Side-chain swaps in a minibinder against an OmpA family protein

The target is an OmpA family protein from Roseobacteraceae, and the sequence used here may be just one domain of it.

Target sequence: MIRRKAMTGSLCTATLGLLALLLPIDAAQAQTLSLPANAEMTRELHDASGTYAVPIGPWRDGEVDTFAAEGTVTRQAWRVAGSSLTTLQVINQFADQLSSEGFETLYRCEDAACGGFDFRFALPVLPPPEMFVDLFDYRFIAARQGQGAQARYVTLLVSRSGAATYVQITYVTPGGDAAAPAGGATSTENADDGALVAALRTQGHVVLEDLDFGTGAAALGEGPFASLAALADFLDENPARRIALVGHTDTVGGYQSNLALSRQRAEAVMRRLVAQHGVAADRLEAEGIAYLAPVAPNDTAPGREANRRVEAVLLAHE

Starting minibinder: MLEELKKYFKEKKWDANEIYQGIVQYLQNPDSKIFKGWTEEEIKEAIKVARELYKEELEERKKR

Predicted complex (target, then binder):
Amino acid sequence: MIRRKAMTGSLCTATLGLLALLLPIDAAQAQTLSLPANAEMTRELHDASGTYAVPIGPWRDGEVDTFAAEGTVTRQAWRVAGSSLTTLQVINQFADQLSSEGFETLYRCEDAACGGFDFRFALPVLPPPEMFVDLFDYRFIAARQGQGAQARYVTLLVSRSGAATYVQITYVTPGGDAAAPAGGATSTENADDGALVAALRTQGHVVLEDLDFGTGAAALGEGPFASLAALADFLDENPARRIALVGHTDTVGGYQSNLALSRQRAEAVMRRLVAQHGVAADRLEAEGIAYLAPVAPNDTAPGREANRRVEAVLLAHE
Amino acid sequence: MLEELKKYFKEKKWDANEIYQGIVQYLQNPDSKIFKGWTEEEIKEAIKVARELYKEELEERKKR
């Protein structure tokens, strides 16, 4: 009775396979490049329906020749600390990955051969401190996989500052899928009360981004400062917790002068919390650490600006 | 005009990398304090200075 029906079962299995193709399966595991294990994503931007002008030539006659690619545009900045690799070695490793995945190089250049200053300035490069480009040591690749409306594009901008390698990756994928991994450390936005408290709880520290100090000055501006209000609210809601305020500087000037300045800035923030936000002084500590804990390279003005900061550090329970 | 601004950046010890990175931060991050209060004309002049300093440094590197 059931003896000759086995073939029907096999056909049903094949039919189920075809039905799976009706899902928007979009093998939309977006193509992603492998980065070193110690690489940190510093910034990501995602536009589900965008256009990216892919550079396909150097700066020439006042412009960069581009191809307008449409799709999901994902731009990432990555930082690899403690890297001894040259930009040539890094871009060749990425080029090998792209080639192995079926990407065809559309354009490749380095610093002056790209057009130097003008090429770099014409590109939509993510800002410092998240991304850094040395005008005299950067390399670029644009690559494409496939053809027509289904083509995928990748651009790479590789540079370095000191012992760190910086890579910007732009993916353009058809059909709206994100190309980027969600991982990596990202900059914390500190103007939002919820974001500040979340960073404090999850990372143990947070930068107080909205504070205003004059250049070389220890005096805190007038305010109001949303970060300080958020800290006061956190301390009210968590009566057993204490916060250290830690001042930081760039490397301009001597260590002892920067140590004093950074401590004075932390003390000014502490005084503001006590005087205007009603925080008990025994809930707070103020310390200076000078330039010993940078968040960005000190060899650029934007990096030095990022390093001139005060952080809140969540102290352990008694 | 260019010479005055070039002198200004030399006093701050900014080279082409630092000037252009500051301009990029200014243009892409409206909350940035770098170049705060500068007019559009001053920013355009800073771009010209950065390009000039880039060319000078490029020539110096060719001699090395």

The site combines a helical stretch of the target, carrying F117, D118, R120 and F121, with a loop carrying P127, P128 and F132 through F136. It is largely hydrophobic, with a few charged groups. The binder faces it mainly with its second and third helices and has 64 residues, so every residue numbered above 100 belongs to the target. All structures and outcomes here are computed, with each swap's effect inferred from a predicted complex and nothing measured. Each variant is compared with the baseline, the best design up to that point.

The first variant makes the swaps N17->Y and G22->M, and predicted binding is weaker. In the second helix, N17 hydrogen bonds to the target's D134 and the backbone of L135. Tyrosine gives up both bonds and lies against F132 as the binder shifts, while M22 finds no lasting partner. The lost hydrogen bonds are the likeliest cost.

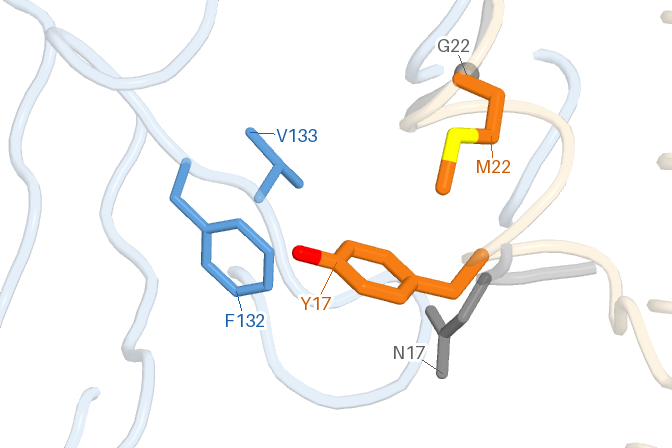
N17->Y and G22->M near target F132 and V133, with old side chains in gray, new ones in orange and target residues in blue. Only one of the repeated predictions is pictured each time, with dashes for its possible hydrogen bonds; the description keeps to bonds found in a majority of the models.

With L58->H and R61->Y, predicted binding is much weaker. Both original side chains reach from the third helix to the target's F136, and the variant cannot be placed reliably on the target. Leucine and the flexible stem of arginine may fit around that ring better than two rigid, partly polar rings do.

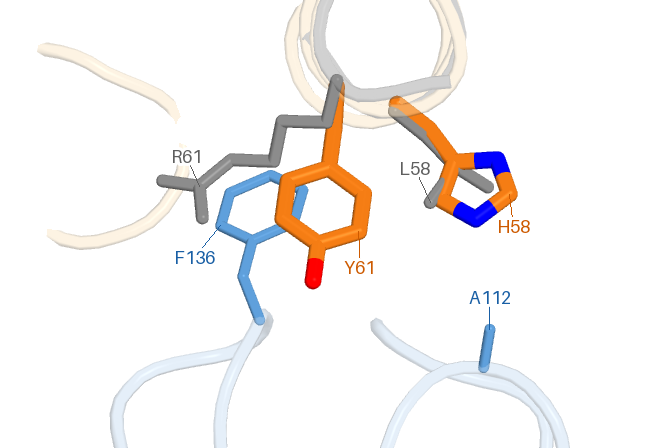
L58->H and R61->Y beside target A112 and F136.

Combining A16->Y, K33->Y and E57->F also makes predicted binding much weaker. A16 and the loop residue K33 only graze the target, whereas E57 rests against F136. Three new aromatic rings may be too much bulk for the rim of the interface, but there is no dependable complex in which to check this.

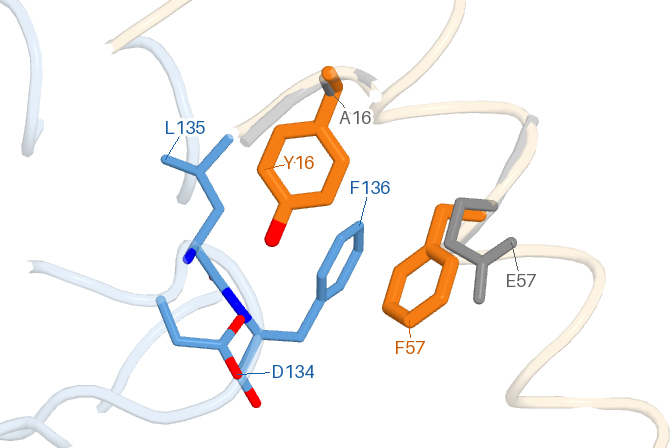
A16->Y and E57->F with target D134, L135 and F136.

The next variant carries V24->A, Y54->L and L58->R, and its predicted binding is far weaker, with no clear docking position. In the baseline, V24 touches the target's P127, L58 touches F136, and Y54 spreads across G116, F117, L135 and F136. Shrinking two of these side chains and charging the third probably strips away hydrophobic contact, though their shares of the loss cannot be separated.

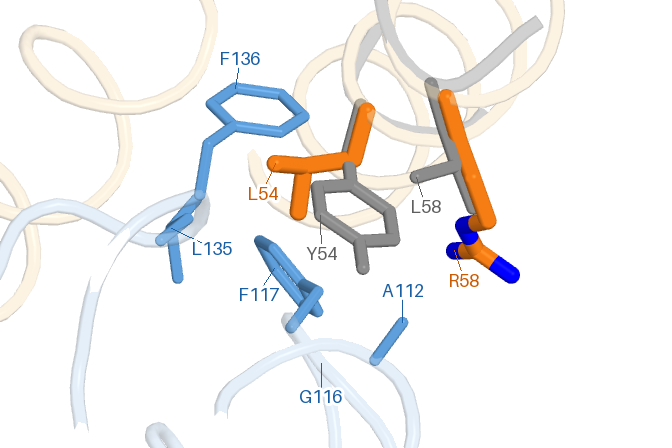
Y54->L and L58->R among target G116, F117, L135 and F136.

Swapping W14->F together with R51->Q gives much weaker predicted binding, and the binder's placement becomes uncertain. W14 sits in a loop against the target's A301. R51, in the third helix, lies along F117 and forms a salt bridge with D118. Glutamine is shorter and neutral, so it cannot keep that charge pairing, which is a plausible source of the drop.

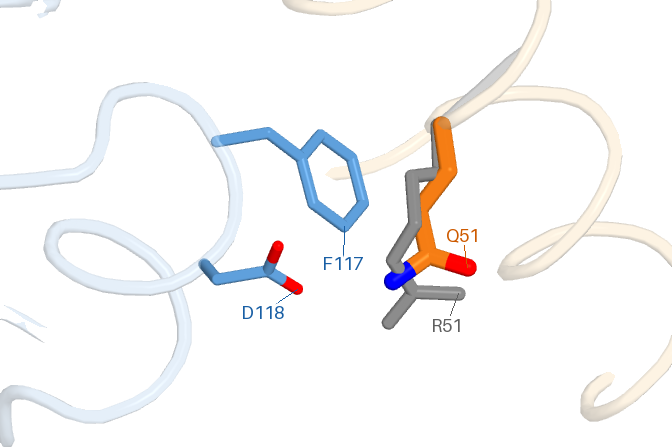
R51->Q next to target F117 and D118.

For A50->I with L58->I, predicted binding is weaker. Each position keeps its target partner, F117 and F136 respectively, but the binder moves, so that Y20 leaves F117 and N17 reaches F136. Isoleucine branches close to the backbone and may seat the helix differently against these rings. Shape appears to matter even when the side chains stay hydrophobic.

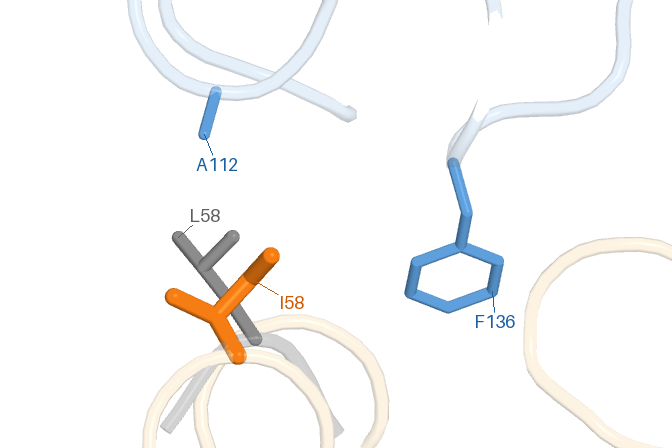
L58->I with target A112 and F136.

The pair N17->S and Y20->R leaves predicted binding much weaker, without a trustworthy bound arrangement. Serine may be too short for the hydrogen bonds that N17 makes. Y20 lies against the target's F117, R120 and L135, and arginine would replace that ring with a positive charge close to R120. Either swap could be responsible.

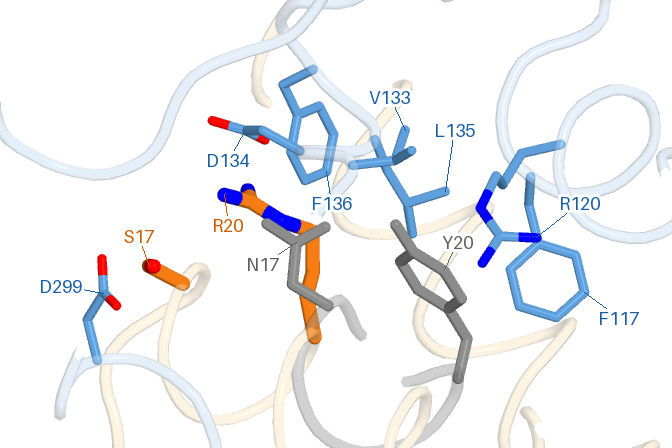
Y20->R and N17->S near target F117, R120, D134 and L135.

When Q21->R, L27->F and E57->S are made together, predicted binding is weaker. Q21 touches the target's P128, F132 and P302 and hydrogen bonds to the backbone of V133, while arginine retains only F132. F27 loses the slight contact that leucine has with F121, and S57 still reaches F136. The binder also shifts, loosening N17 from L135 and Y20 from F117, so the cost may be spread over several positions.

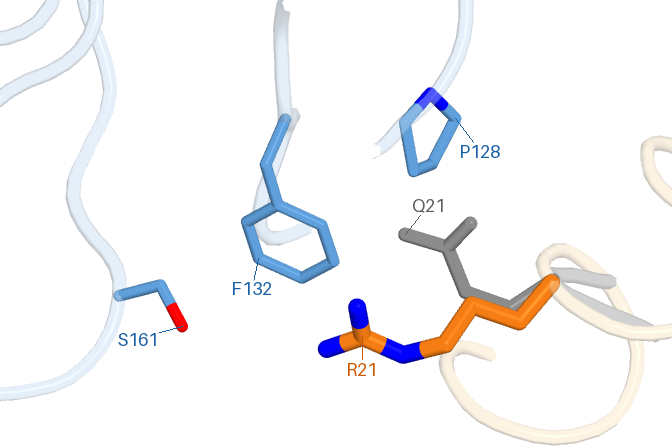
Q21->R with target P128, F132 and S161.

With Q25->I and L53->F, predicted binding is stronger. Position 25 stays against the target's P128, where a nonpolar side chain plausibly suits the proline ring better than an amide. Position 53 has no stable target contact in either form. As the binder shifts, K12 gains a salt bridge to E305 and W14 meets P302 and E305, although Y20 leaves F117. Neither swap can take sole credit, and both enter the baseline.

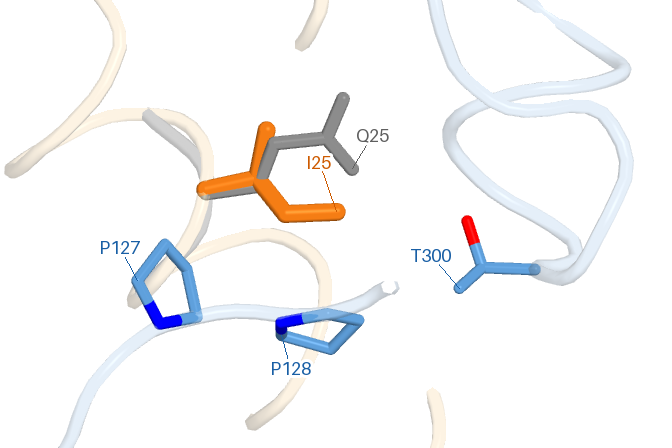
Q25->I beside target P127, P128 and T300.

On this new baseline, K33->E and R51->L make predicted binding much weaker. Leucine still touches the target's F117 but loses the salt bridge to D118, suggesting that hydrophobic contact alone is not enough at position 51. That agrees with the earlier glutamine variant. However, position 33 also lets go of V295, and the newly gained K12 and W14 contacts disappear, so other losses may contribute.

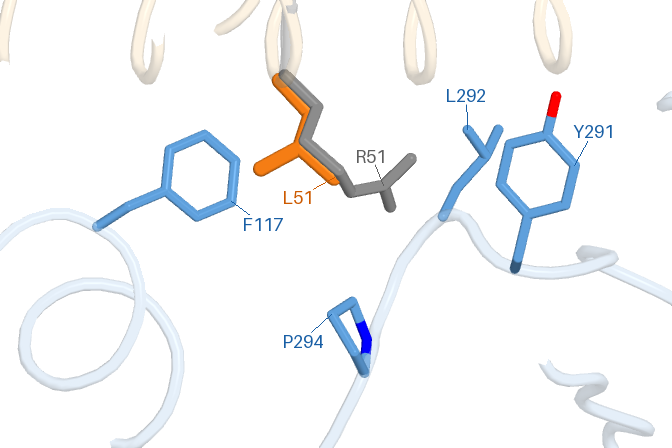
R51->L with target F117, Y291, L292 and P294.

A variant with S32->N, I34->Q and Y54->E has far weaker predicted binding and no reliable fit to the target. In the baseline's loop, S32 skims the target and I34 meets A296, P302 and G303. Glutamate at position 54 would put a negative charge on a hydrophobic patch not far from D118. Both replacements of Y54 accompany large losses, consistent with a need for its broad ring, though neither is made alone.

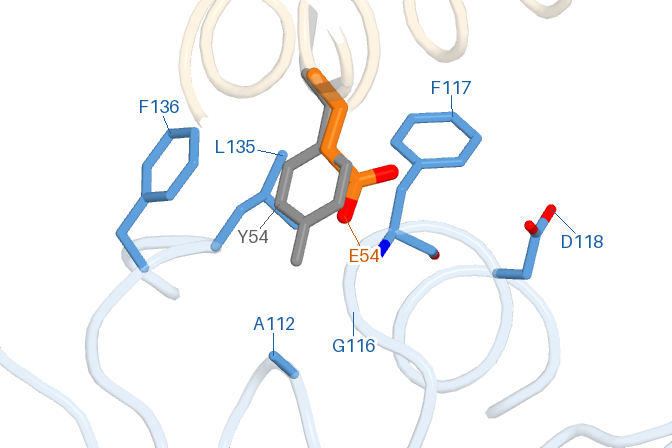
Y54->E among target G116, F117, D118, L135 and F136.

The swaps Y20->F and K33->G yield stronger predicted binding. The baseline's Y20 hydrogen bonds to the target's R120 and touches V133 and L135. Phenylalanine gives up that bond and settles among F117, R120, F121 and L135, while L27 also comes against F121. Removing the hydroxyl may let the ring sit better in this aromatic cluster. G33 loses the V295 contact, K12 its salt bridge, and W14 its contacts with A301 and P302, which suggests these outlying interactions are dispensable. Both swaps are carried forward.

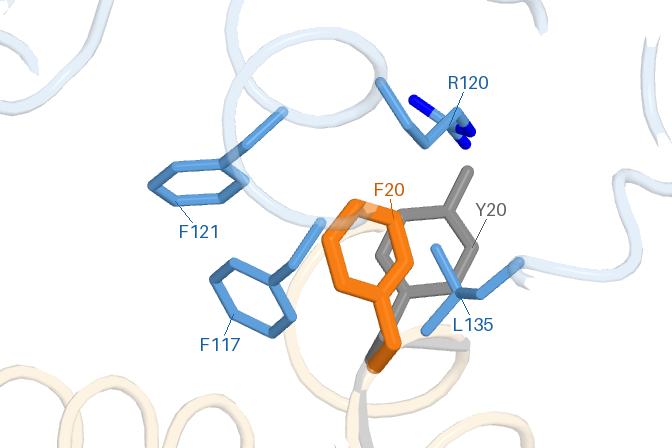
Y20->F with target F117, R120, F121 and L135.

Next come I23->L and I25->F, and predicted binding is much weaker. I23 touches the target's F121, but leucine does not hold that contact in the shifted complex. F25, despite its size, only brushes P128. Both positions remain hydrophobic, so a poorer match in shape is the likely explanation.

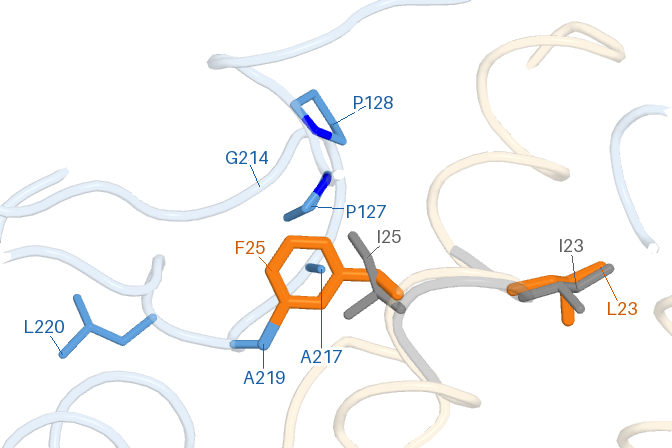
I25->F and I23->L with target residues including P127 and P128.

With N17->V, I25->V and R61->Q, predicted binding is again much weaker. V25 still meets the target's P128, although Q21 no longer does, and Q61 still meets F136. V17 touches F132, L135 and F136, but its side chain cannot hydrogen bond to D134 or the L135 backbone. Together with the tyrosine and serine variants, this points to a specific polar role for N17 that added hydrophobic contact does not replace.

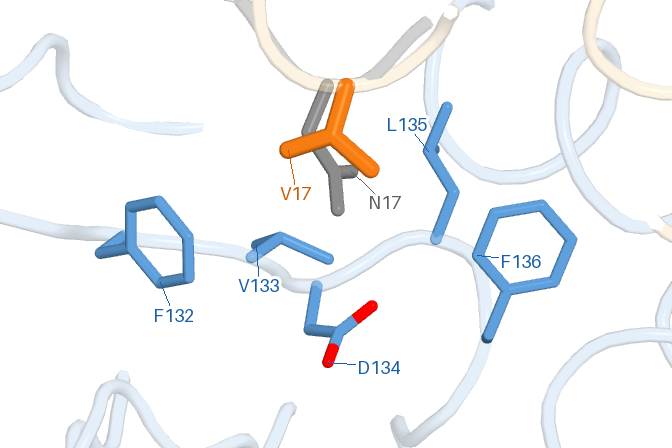
N17->V alongside target F132 through F136.

Introducing A16->R and R61->A gives weaker predicted binding. Alanine at position 61 no longer reaches the target's F136, and R16 loses the faint contact that A16 has with L135. The binder docks in a different arrangement, possibly because F136 is less well covered, though the bulk and charge of R16 could also play a part.

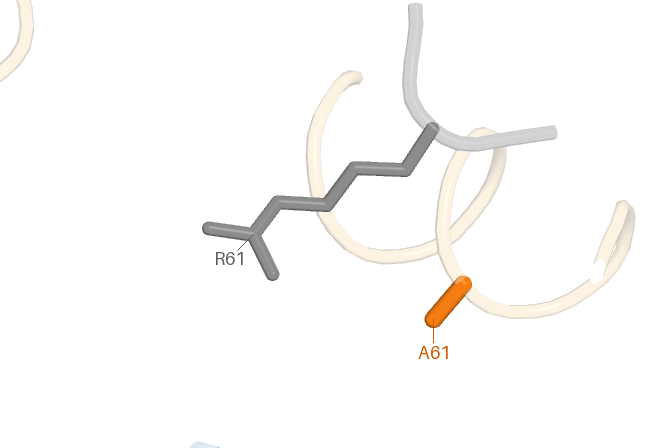
R61->A on the binder, with no target residue close enough to be drawn.

For W14->F, Q21->S and K55->H, predicted binding is stronger, and all three swaps are kept. Positions 14 and 55 have no persistent target contact before or after, and S21 only grazes P128 and F132, which glutamine touches more fully. The contacts do not explain this gain. Since W14->F is tolerated here, R51->Q looks the likelier cause of their earlier joint loss, although the baseline has since changed.

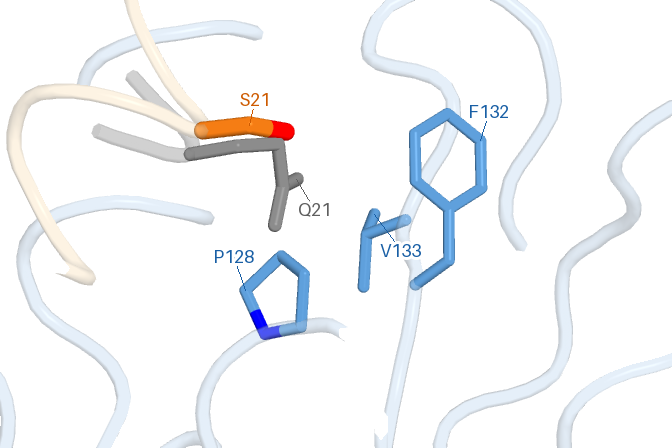
Q21->S near target P128, F132 and V133.

This variant is the best design overall, with a confidently modelled interface and much stronger predicted binding than the start. It carries W14->F, Y20->F, Q21->S, Q25->I, K33->G, L53->F and K55->H.

Final sequence: MLEELKKYFKEKKFDANEIFSGIVIYLQNPDSGIFKGWTEEEIKEAIKVAREFYHEELEERKKR

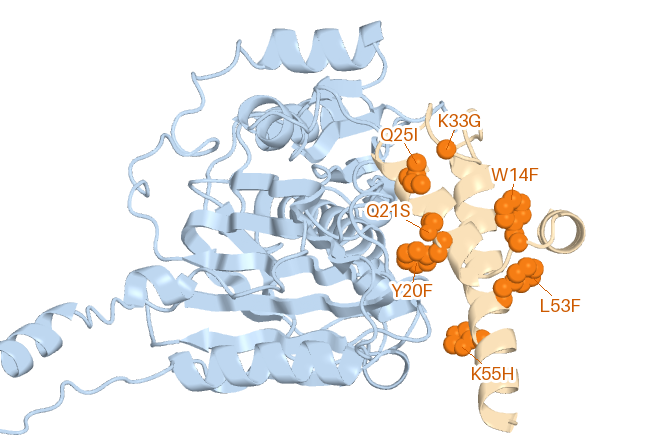
The whole final complex, with the target in pale blue, the binder in pale orange and side chains that differ from the start as orange spheres.

The predictions favor a binder that covers the target's F117, F121, L135 and F136 with closely fitting side chains while keeping polar anchors to D118 and D134. On the second helix, that means asparagine at 17 to hydrogen bond with D134 and the L135 backbone, phenylalanine at 20 against F117 and F121, isoleucine at 25 on P128, and leucine at 27 on F121. On the third helix, I47 and a small A50 sit against F117, R51 supplies both a nonpolar stem and the charge for D118, and the ring of Y54 spans the target's helix and loop. E57, L58 and R61 gather around F136. Contacts with the target from V295 to E305 appear optional, and serine is acceptable at binder position 21.

The predictions disfavor removing the amide at 17, the positive charge at 51 or the rings at 20 and 54, as well as reshaping the group around F136. Even conservative hydrophobic swaps at 23, 25 and 58 appear in variants with weaker predicted binding. Because every variant combines swaps, these preferences are inferences, best supported where different replacements agree, as at 17, 51, 54, 58 and 61.